The starting design is a 69-residue minibinder that lays three strands and a long, acidic loop against YbbA, an uncharacterized protein from Bacillus subtilis.

Target sequence: MKGSLSEHKAGNRRFTLYLPPSYSTDSGGFPAVYVQDGSSLFQNQIELLESAFQQQRLPELVLIGIEPENRLDEYTPWPAASLSDRFTDFGGMGYHYLSDITNQFIPLIEENWNVTREPQSRGMIGASLGGLISMFAILKYPSMFGKIGSISGSYWYENAAETIHISSLKPGTARVFMSIGSEEGREKQSIQRHMLKKTKQVHQSLKEKGFTEDQLCLSIEKGAVHHHKYFCKQFINALEWLYGKNRSTL

Starting binder: MDIEILTVSLFNDGSDEELGDSEVRVFYTLNGKLKFSAIDASELEGITLDNLQDKEALRAAAQAYLESQ

In silico complex, binder last:
Amino acid sequence: MKGSLSEHKAGNRRFTLYLPPSYSTDSGGFPAVYVQDGSSLFQNQIELLESAFQQQRLPELVLIGIEPENRLDEYTPWPAASLSDRFTDFGGMGYHYLSDITNQFIPLIEENWNVTREPQSRGMIGASLGGLISMFAILKYPSMFGKIGSISGSYWYENAAETIHISSLKPGTARVFMSIGSEEGREKQSIQRHMLKKTKQVHQSLKEKGFTEDQLCLSIEKGAVHHHKYFCKQFINALEWLYGKNRSTL
Amino acid sequence: MDIEILTVSLFNDGSDEELGDSEVRVFYTLNGKLKFSAIDASELEGITLDNLQDKEALRAAAQAYLESQ
Repeated sequence: MKGSLSEHKAGNRRFTLYLPPSYSTDSGGFPAVYVQDGSSLFQNQIELLESAFQQQRLPELVLIGIEPENRLDEYTPWPAASLSDRFTDFGGMGYHYLSDITNQFIPLIEENWNVTREPQSRGMIGASLGGLISMFAILKYPSMFGKIGSISGSYWYENAAETIHISSLKPGTARVFMSIGSEEGREKQSIQRHMLKKTKQVHQSLKEKGFTEDQLCLSIEKGAVHHHKYFCKQFINALEWLYGKNRSTL
Repeated sequence: MDIEILTVSLFNDGSDEELGDSEVRVFYTLNGKLKFSAIDASELEGITLDNLQDKEALRAAAQAYLESQ
């Protein structure tokens, strides 16, 4: 690894910071990507990421892995019943979480590290429930994030796809990368069985709102299931689509 | 080989239809170097849907798993 990884805490919020190999306080700022679920999507792929920088498939990026305090509360936009008696209900603190990130956490990052402050360079990416809440970031804060990655997003969540459909979200708010495995949800008995269908519905809703192929991608990975190894693969693909040399503009 | 587990956490989307719905995320040191593993809960010996929320059970199972790798 030629860049650096470091662990930090801001109040009760833990985060992992990746600084790219050329990181300097004396240059123009680096694009910042806020990643759900801490460093789990990138910590074991730094060499692959740095190869993409060296080959100029990506600009050098600062990655901020945000640790959730309570994932089922913070990554859900409103309360809903649990899918099982073994779990507490979904707390639906997602808009509180996004407010904390937008109004407290991002300003702290931008004050302490040399990152760009332009919305079109600020990304948010997550997988599963992290992919769901990352999509809702542009519904709640349409001027904050110009790049969204929603990897295997939990669009089975009660009323989530419907809320996106009826929303006033406009094309040009962000570039949106969506991915899902073709086998995700297939053997589920719960509403999670609808995951592929709901993801396609969200993609179609965004197309109907006027998002163009330069602003919206849906990647369906043939044979892939809902599993961390596929999330990690799609994280690299999301970065290349969102930030790649020919796709870095809105 | 010296493995010390720092933290263990359970990650899922509120599903417990099968063990493979859950991932056990482990921060640990291997010979003093910080490491991260995301382990499918179905690969952990002694873990069932009934003890999936038991952090002591997860920690013990994760230790044995990492030592076997």

The binder's strands meet the target around D37, S40 and H228, while its loop reaches toward target R71, S128 and K188. None of these binders has been made or tested, so every structure and binding outcome is a prediction. Each mutant is built on the best design so far, called the baseline, and compared with it.

## Mutant 1: Across the interface

Binder F11 rests on target D37 and R71, E17 on target K188 and Q189, and A38 on target H228, while binder R25 hydrogen-bonds to target S40. Is predicted binding gained or reduced with F11Q, E17Y, R25Q and A38Q?

Result: Greatly reduced. The mutant has no reliable placement on the target, and no single edit can be blamed.

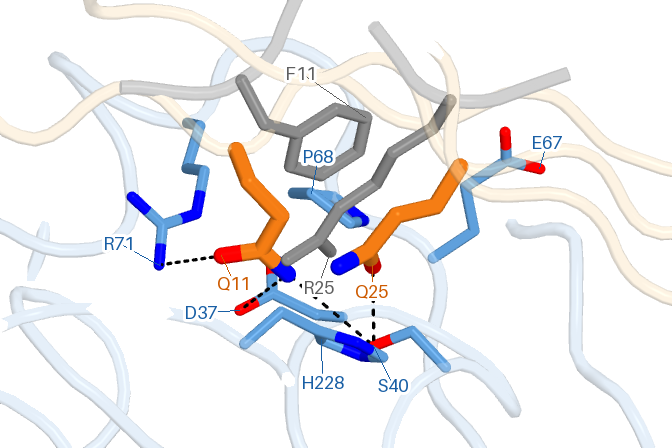
Binder edits F11Q and R25Q, with old side chains in gray, new ones in orange, and target residues including D37, S40 and R71 in blue. Dashes in these pictures mark polar contacts in a single prediction; the text goes by what most predictions agree on, which may be fewer bonds.

## Mutant 2: Aromatic rings

Binder D13 forms a salt bridge with target R71, and S15 hydrogen-bonds to target K188 and Q192. Binder D40 grazes target H227, and Q53 bonds to the backbone of target R86. Do D13F, S15Y, D40Y and Q53F undermine what the baseline does well?

Result: Yes, predicted binding falls sharply, and no convincing pose emerges. Bulky rings may fit these polar sites poorly.

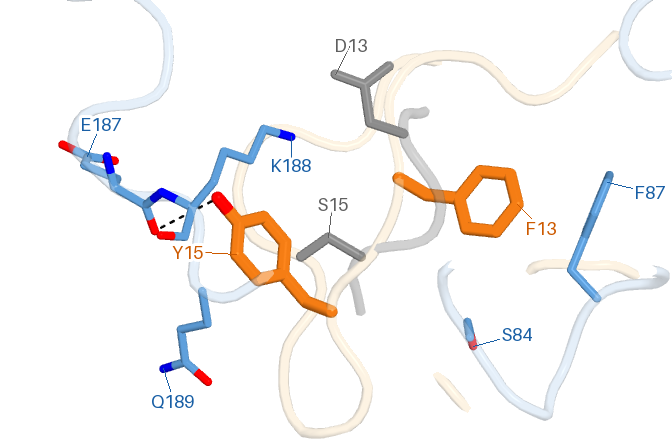
D13F and S15Y, with the old binder overlaid on the new pose, near target F87, E187 and K188.

## Mutant 3: The helix

Binder E56 sits in the helix, without lasting target contact. Is E56D predicted to strengthen or weaken binding?

Result: Neither; it stays about the same. The shorter acid also finds no partner, and the edit is not kept.

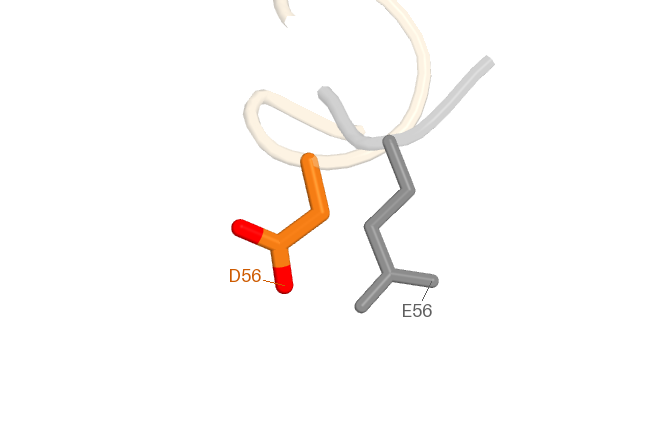
E56D, with no target residue near enough to draw.

## Mutant 4: The third strand

Binder K33 makes no steady contact with the target. Is the charge reversal K33E an improvement or a regression?

Result: Neither; predicted binding is on par, and the baseline stays. The glutamate does not engage the target either, which may be why charge matters little here.

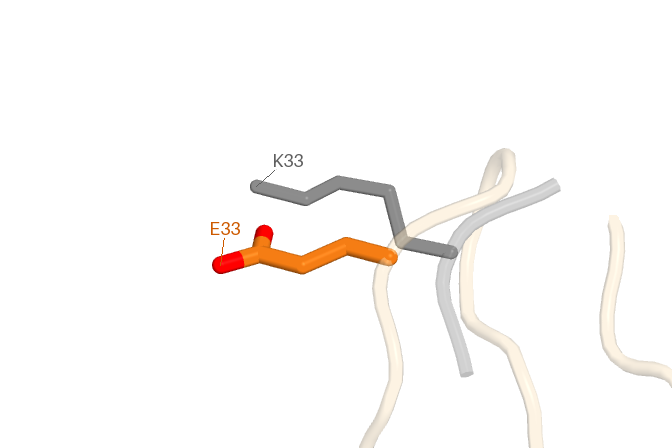
K33E, with no target residue within drawing range.

## Mutant 5: Acids to hydroxyls

Besides pairing with target R71, binder D13 hydrogen-bonds to target S128 and H226. Binder E23, on the second strand, leans on target H228. Will the target be bound less tightly after D13T and E23S?

Result: Yes, far less tightly in the prediction, with no dependable pose. Losing both acids, or introducing threonine's branched shape, could be responsible.

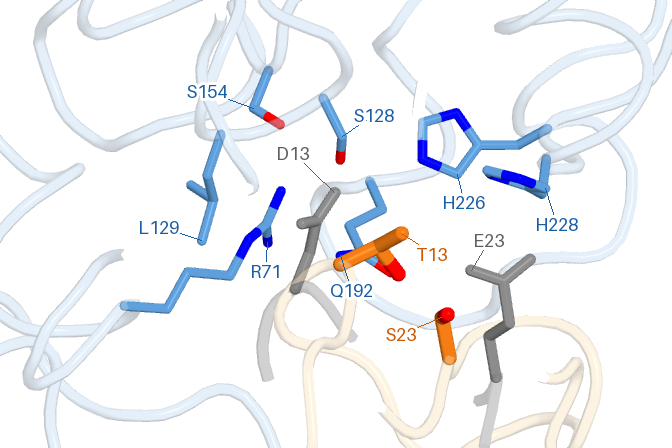
D13T and E23S near target R71, S128, H226 and H228.

## Mutant 6: Around the loop

Binder N12 touches target R71 and F87, and E23 touches target H228. Binder D13 and D16 form salt bridges with target R71 and R86, respectively. Is the N12F, D13Y, D16Q and E23Q mutant worth pursuing for binding?

Result: No, it is predicted to bind far worse, and its position is uncertain. Every mutant altering D13 has fared badly so far, though none changes it alone.

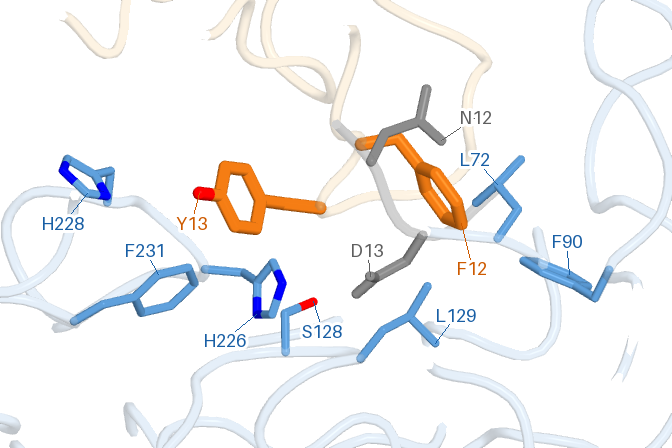
D13Y and N12F, with the old binder overlaid on the new pose, near target S128, L129 and H226.

## Mutant 7: A loop charge

Binder E18 lies close to target E187. Is predicted binding gained or reduced with E18K?

Result: Gained. The lysine forms a salt bridge with target E187, so the likely reason is that attraction replaces repulsion between two acids. E18K joins the baseline.

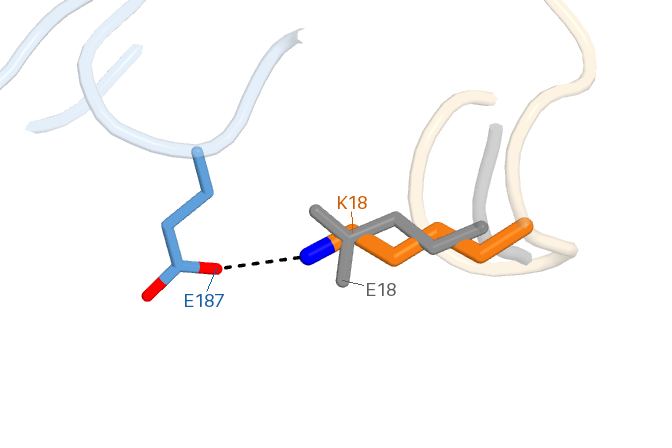
E18K beside target E187.

## Mutant 8: Acid to amide

Binder D21, in the same loop, forms a salt bridge with target K188. Does D21Q undermine the baseline's predicted hold?

Result: Yes, it does. Glutamine still lies against target K188 but cannot pair with its charge. That probably explains the loss, although some hydrogen bonds elsewhere also disappear.

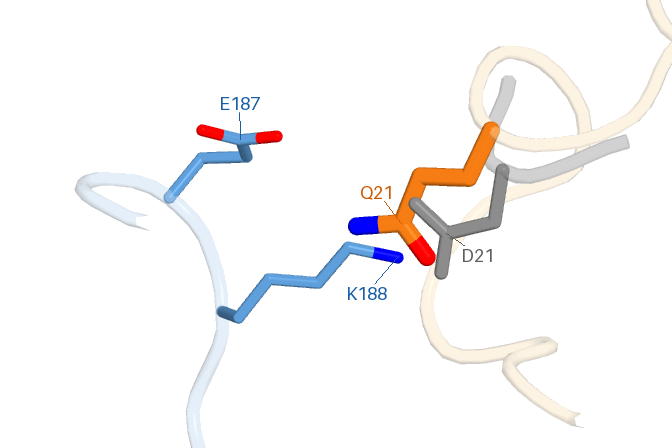
D21Q beside target E187 and K188.

## Mutant 9: Two strand positions

Binder T29 has no regular target partner, while A38 sits against target H228. Are T29R and A38V predicted to strengthen or weaken binding?

Result: Predicted to strengthen it slightly, and both edits enter the baseline. Valine still meets target H228 and the arginine has no steady contact, so the contacts do not explain the gain.

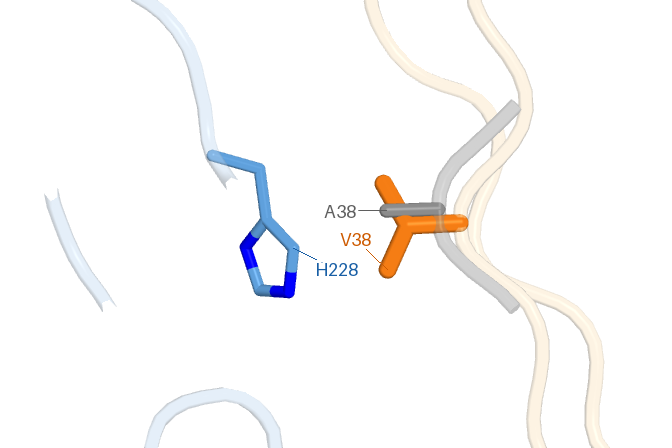
A38V beside target H228.

## Mutant 10: Near the histidines

Binder E23 and V38 both touch target H228, with E23 also bonding to its backbone. Binder N31 and E56 lack steady partners. Is the combination of E23Y, N31D, V38A and E56D an improvement or a regression?

Result: Neither; it is predicted to perform on par and is set aside. The tyrosine bonds to the backbone of target H226 and H227, but binder D13 loses its salt bridge to target R71. These changes may cancel.

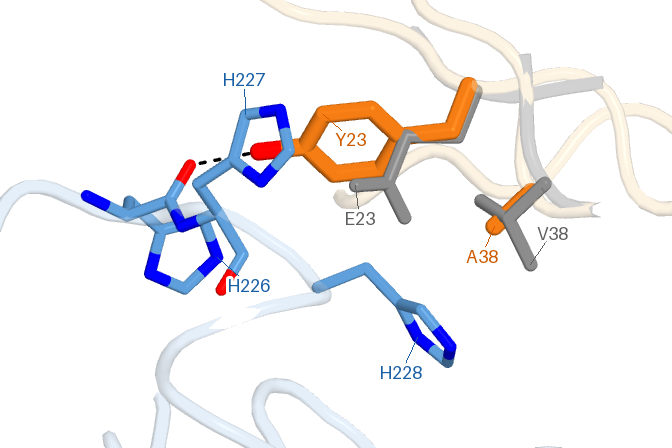
E23Y and V38A near target H226, H227 and H228.

## Mutant 11: Across the strands

Binder S9 brushes target E67, R25 hydrogen-bonds to target S40, and V38 rests on target H228. Binder Q53 meets target F87 and the backbone of R86. Will the target be bound less tightly after S9Q, R25Y, V38A and Q53M?

Result: No, it is predicted to be bound far more tightly. All four edits are carried forward, restoring the original alanine at 38.

Binder Q9 lies against target P68 and bonds to its backbone. Binder Y25 spans target S40 and H228, hydrogen-bonding to the histidine, while M53 keeps contact with target F87. Glutamine's longer reach and tyrosine's mix of ring and hydroxyl plausibly improve the fit, but the credit belongs to the set.

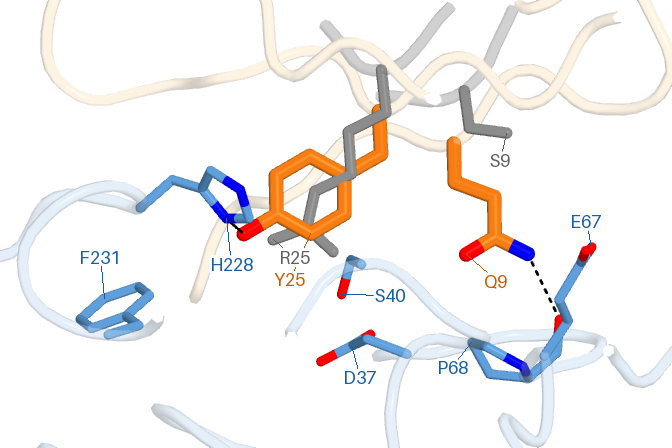
R25Y and S9Q near target S40, P68 and H228.

## Mutant 12: Ring to acid

Binder F36, on the third strand, nestles against target S40, Q43 and H228, and its backbone bonds to target N44. Is F36D worth pursuing for binding?

Result: No, predicted binding is far worse, with no trustworthy pose. Aspartate probably cannot supply the ring's packing, and its charge may be costly to bury.

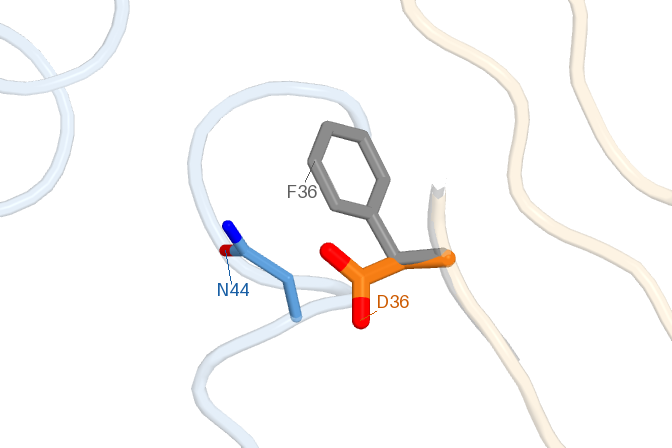
F36D, with the old binder overlaid on the new pose, near target N44.

## Mutant 13: Aliphatic side chains

Binder F11 contacts target D37, R71, S128 and F231. Binder D13 pairs with target R71 and hydrogen-bonds to target S128 and S154. Is predicted binding gained or reduced with F11V and D13L?

Result: Reduced. Valine retains only target R71. Leucine touches target F87 and keeps a backbone bond to target Q192, but its side chain cannot hydrogen-bond. Lost packing and lost polar contacts may both contribute.

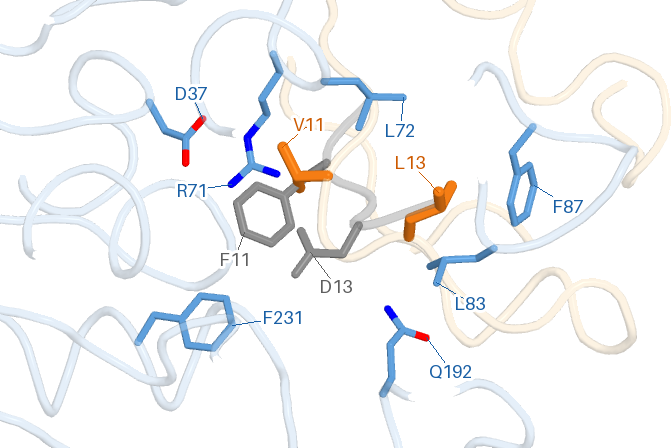
D13L and F11V near target R71, F87, Q192 and F231.

## Mutant 14: The second strand

Binder E23 lies against target H227 and H228 and hydrogen-bonds to both. Does E23T undermine what the baseline does well?

Result: No, predicted binding keeps pace, though the edit is not adopted. Threonine only skims target H227, suggesting that the glutamate's contacts are dispensable here.

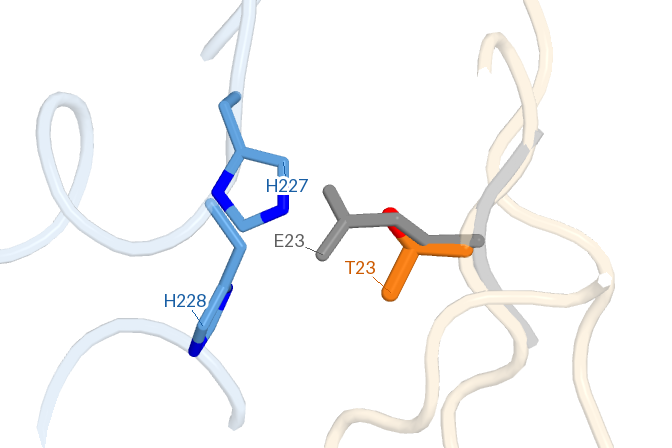
E23T beside target H227 and H228.

## Mutant 15: Charge and size

Binder D16 pairs with target R86, and R29 now pairs with target E7. Binder F36 covers target S40, Q43 and H228, and M53 touches target F87. Are D16K, R29S, F36Q and M53W predicted to strengthen or weaken binding?

Result: Predicted to weaken it greatly, leaving the pose uncertain. Removing the salt bridges and placing lysine near target R86 are plausible causes, but neither is isolated.

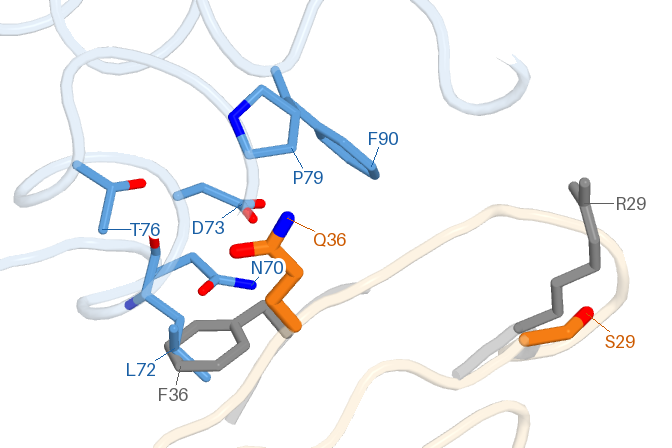
F36Q and R29S, with the old binder overlaid on the new pose, near target N70, L72 and F90.

## Mutant 16: Aspartate to serine

Binder D13 sits against target L129 and W156, with polar links to target R71, S128, S154 and Q192. Is D13S an improvement or a regression?

Result: Neither; computed binding is on par, and the baseline keeps aspartate. Serine loses the salt bridge but retains contact with target S128, L129, W156 and Q192. In this baseline, a small polar side chain seems sufficient without a charge. Threonine's poor showing in mutant 5 may reflect its branching, the accompanying edit or the earlier baseline.

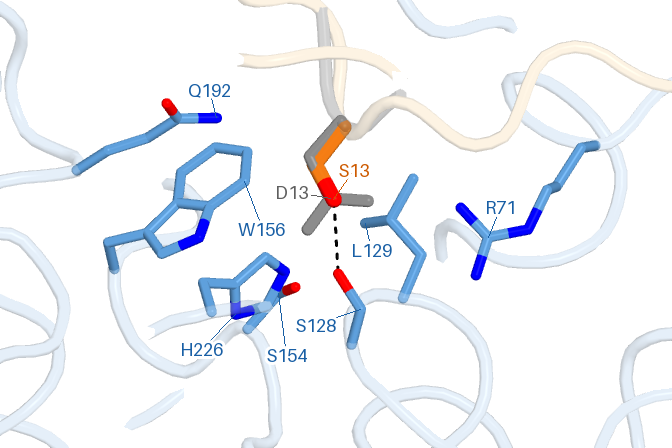
D13S near target R71, S128, L129 and W156.

## Mutant 17: Two arginines

Binder T7 hydrogen-bonds to target R14 and E67, and Y25 spans target S40 and H228. Binder F27 lies on target G38, S39 and E67, while L52 just reaches target F87. Will the target be bound less tightly after T7V, Y25R, F27R and L52I?

Result: Yes, far less tightly according to the prediction. Yet binder R25 forms a salt bridge with target D37, and R27 with target E7 and E67. These may not repay the loss of aromatic packing and of threonine's hydrogen bonds, since charged groups must shed water to pair up.

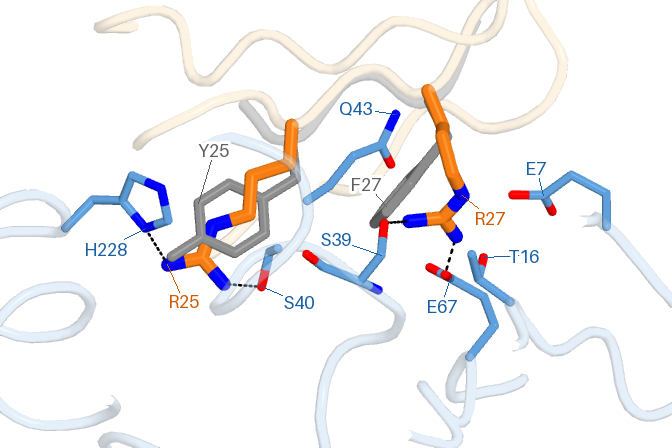
F27R and Y25R near target E7, S40, E67 and H228.

## Mutant 18: Polarity swaps

Binder L6 lightly touches target E7 and R14, Q9 bonds to the backbone of target P68, and S15 bonds to target K188. Binder F36 rests on target S40, Q43 and H228. Is the L6R, Q9I, S15I and F36Q mutant worth pursuing?

Result: Not for binding, which is predicted to stay about the same, so the baseline stands. Binder R6 pairs with target E7 and E67, I9 stays against target P68, and I15 reaches target L83 and W156. Binder Q36 still meets target S40 and Q43 and adds a hydrogen bond to target N44. Position 36 can apparently do without a ring, though the other edits may compensate.

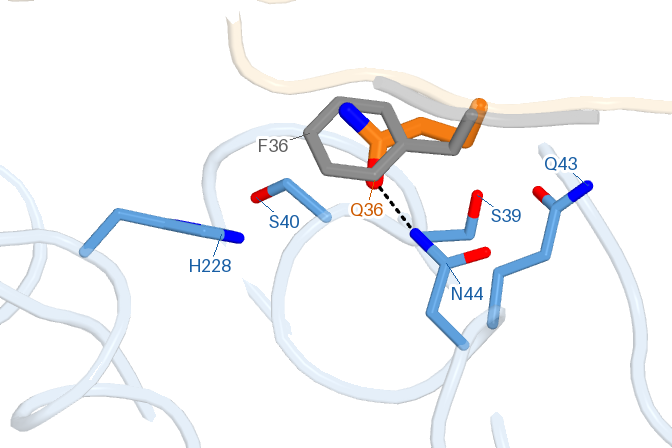
F36Q near target S40, Q43, N44 and H228.

## What YbbA wants from a binder

The best design is mutant 11, predicted to bind far better than the start, with a confidently modelled interface. It carries S9Q, E18K, R25Y, T29R and Q53M.

Final binder: MDIEILTVQLFNDGSDEKLGDSEVYVFYRLNGKLKFSAIDASELEGITLDNLMDKEALRAAAQAYLESQ

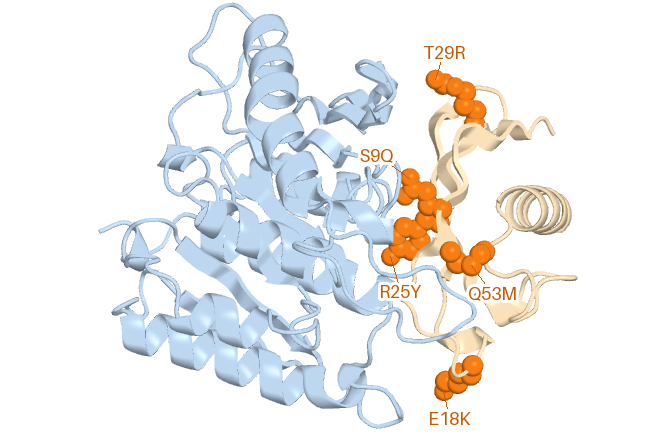
The whole final complex, with the target pale blue, the binder pale orange and side chains that differ from the start as orange spheres.

The predictions favor a loop that matches the target's local charges. Single edits support lysine at binder position 18, facing target E187, and aspartate at 21, facing target K188. Binder D16 and D50 also pair with target R86, though neither is tested alone. Position 13 appears to suit a small polar residue, aspartate or serine, beside target S128.

On the strands, the predictions favor broad packing with some hydrogen bonding. Binder F11 meets target R71 and F231, Y25 and F36 meet target S40 and H228, and F27 meets target G38 and S39. Binder Q9 extends the interface to target P68, and the loop residue M53 rests on target F87. Most of this evidence comes from grouped edits.

The predictions disfavor aspartate at binder position 36 and removal of the charge at 21. They also disfavor combinations that put bulky residues at 13 or replace the rings at 25 and 27 with arginines, even when new salt bridges form. Binder positions 23, 33 and 56 tolerate the single edits tried, with no predicted gain.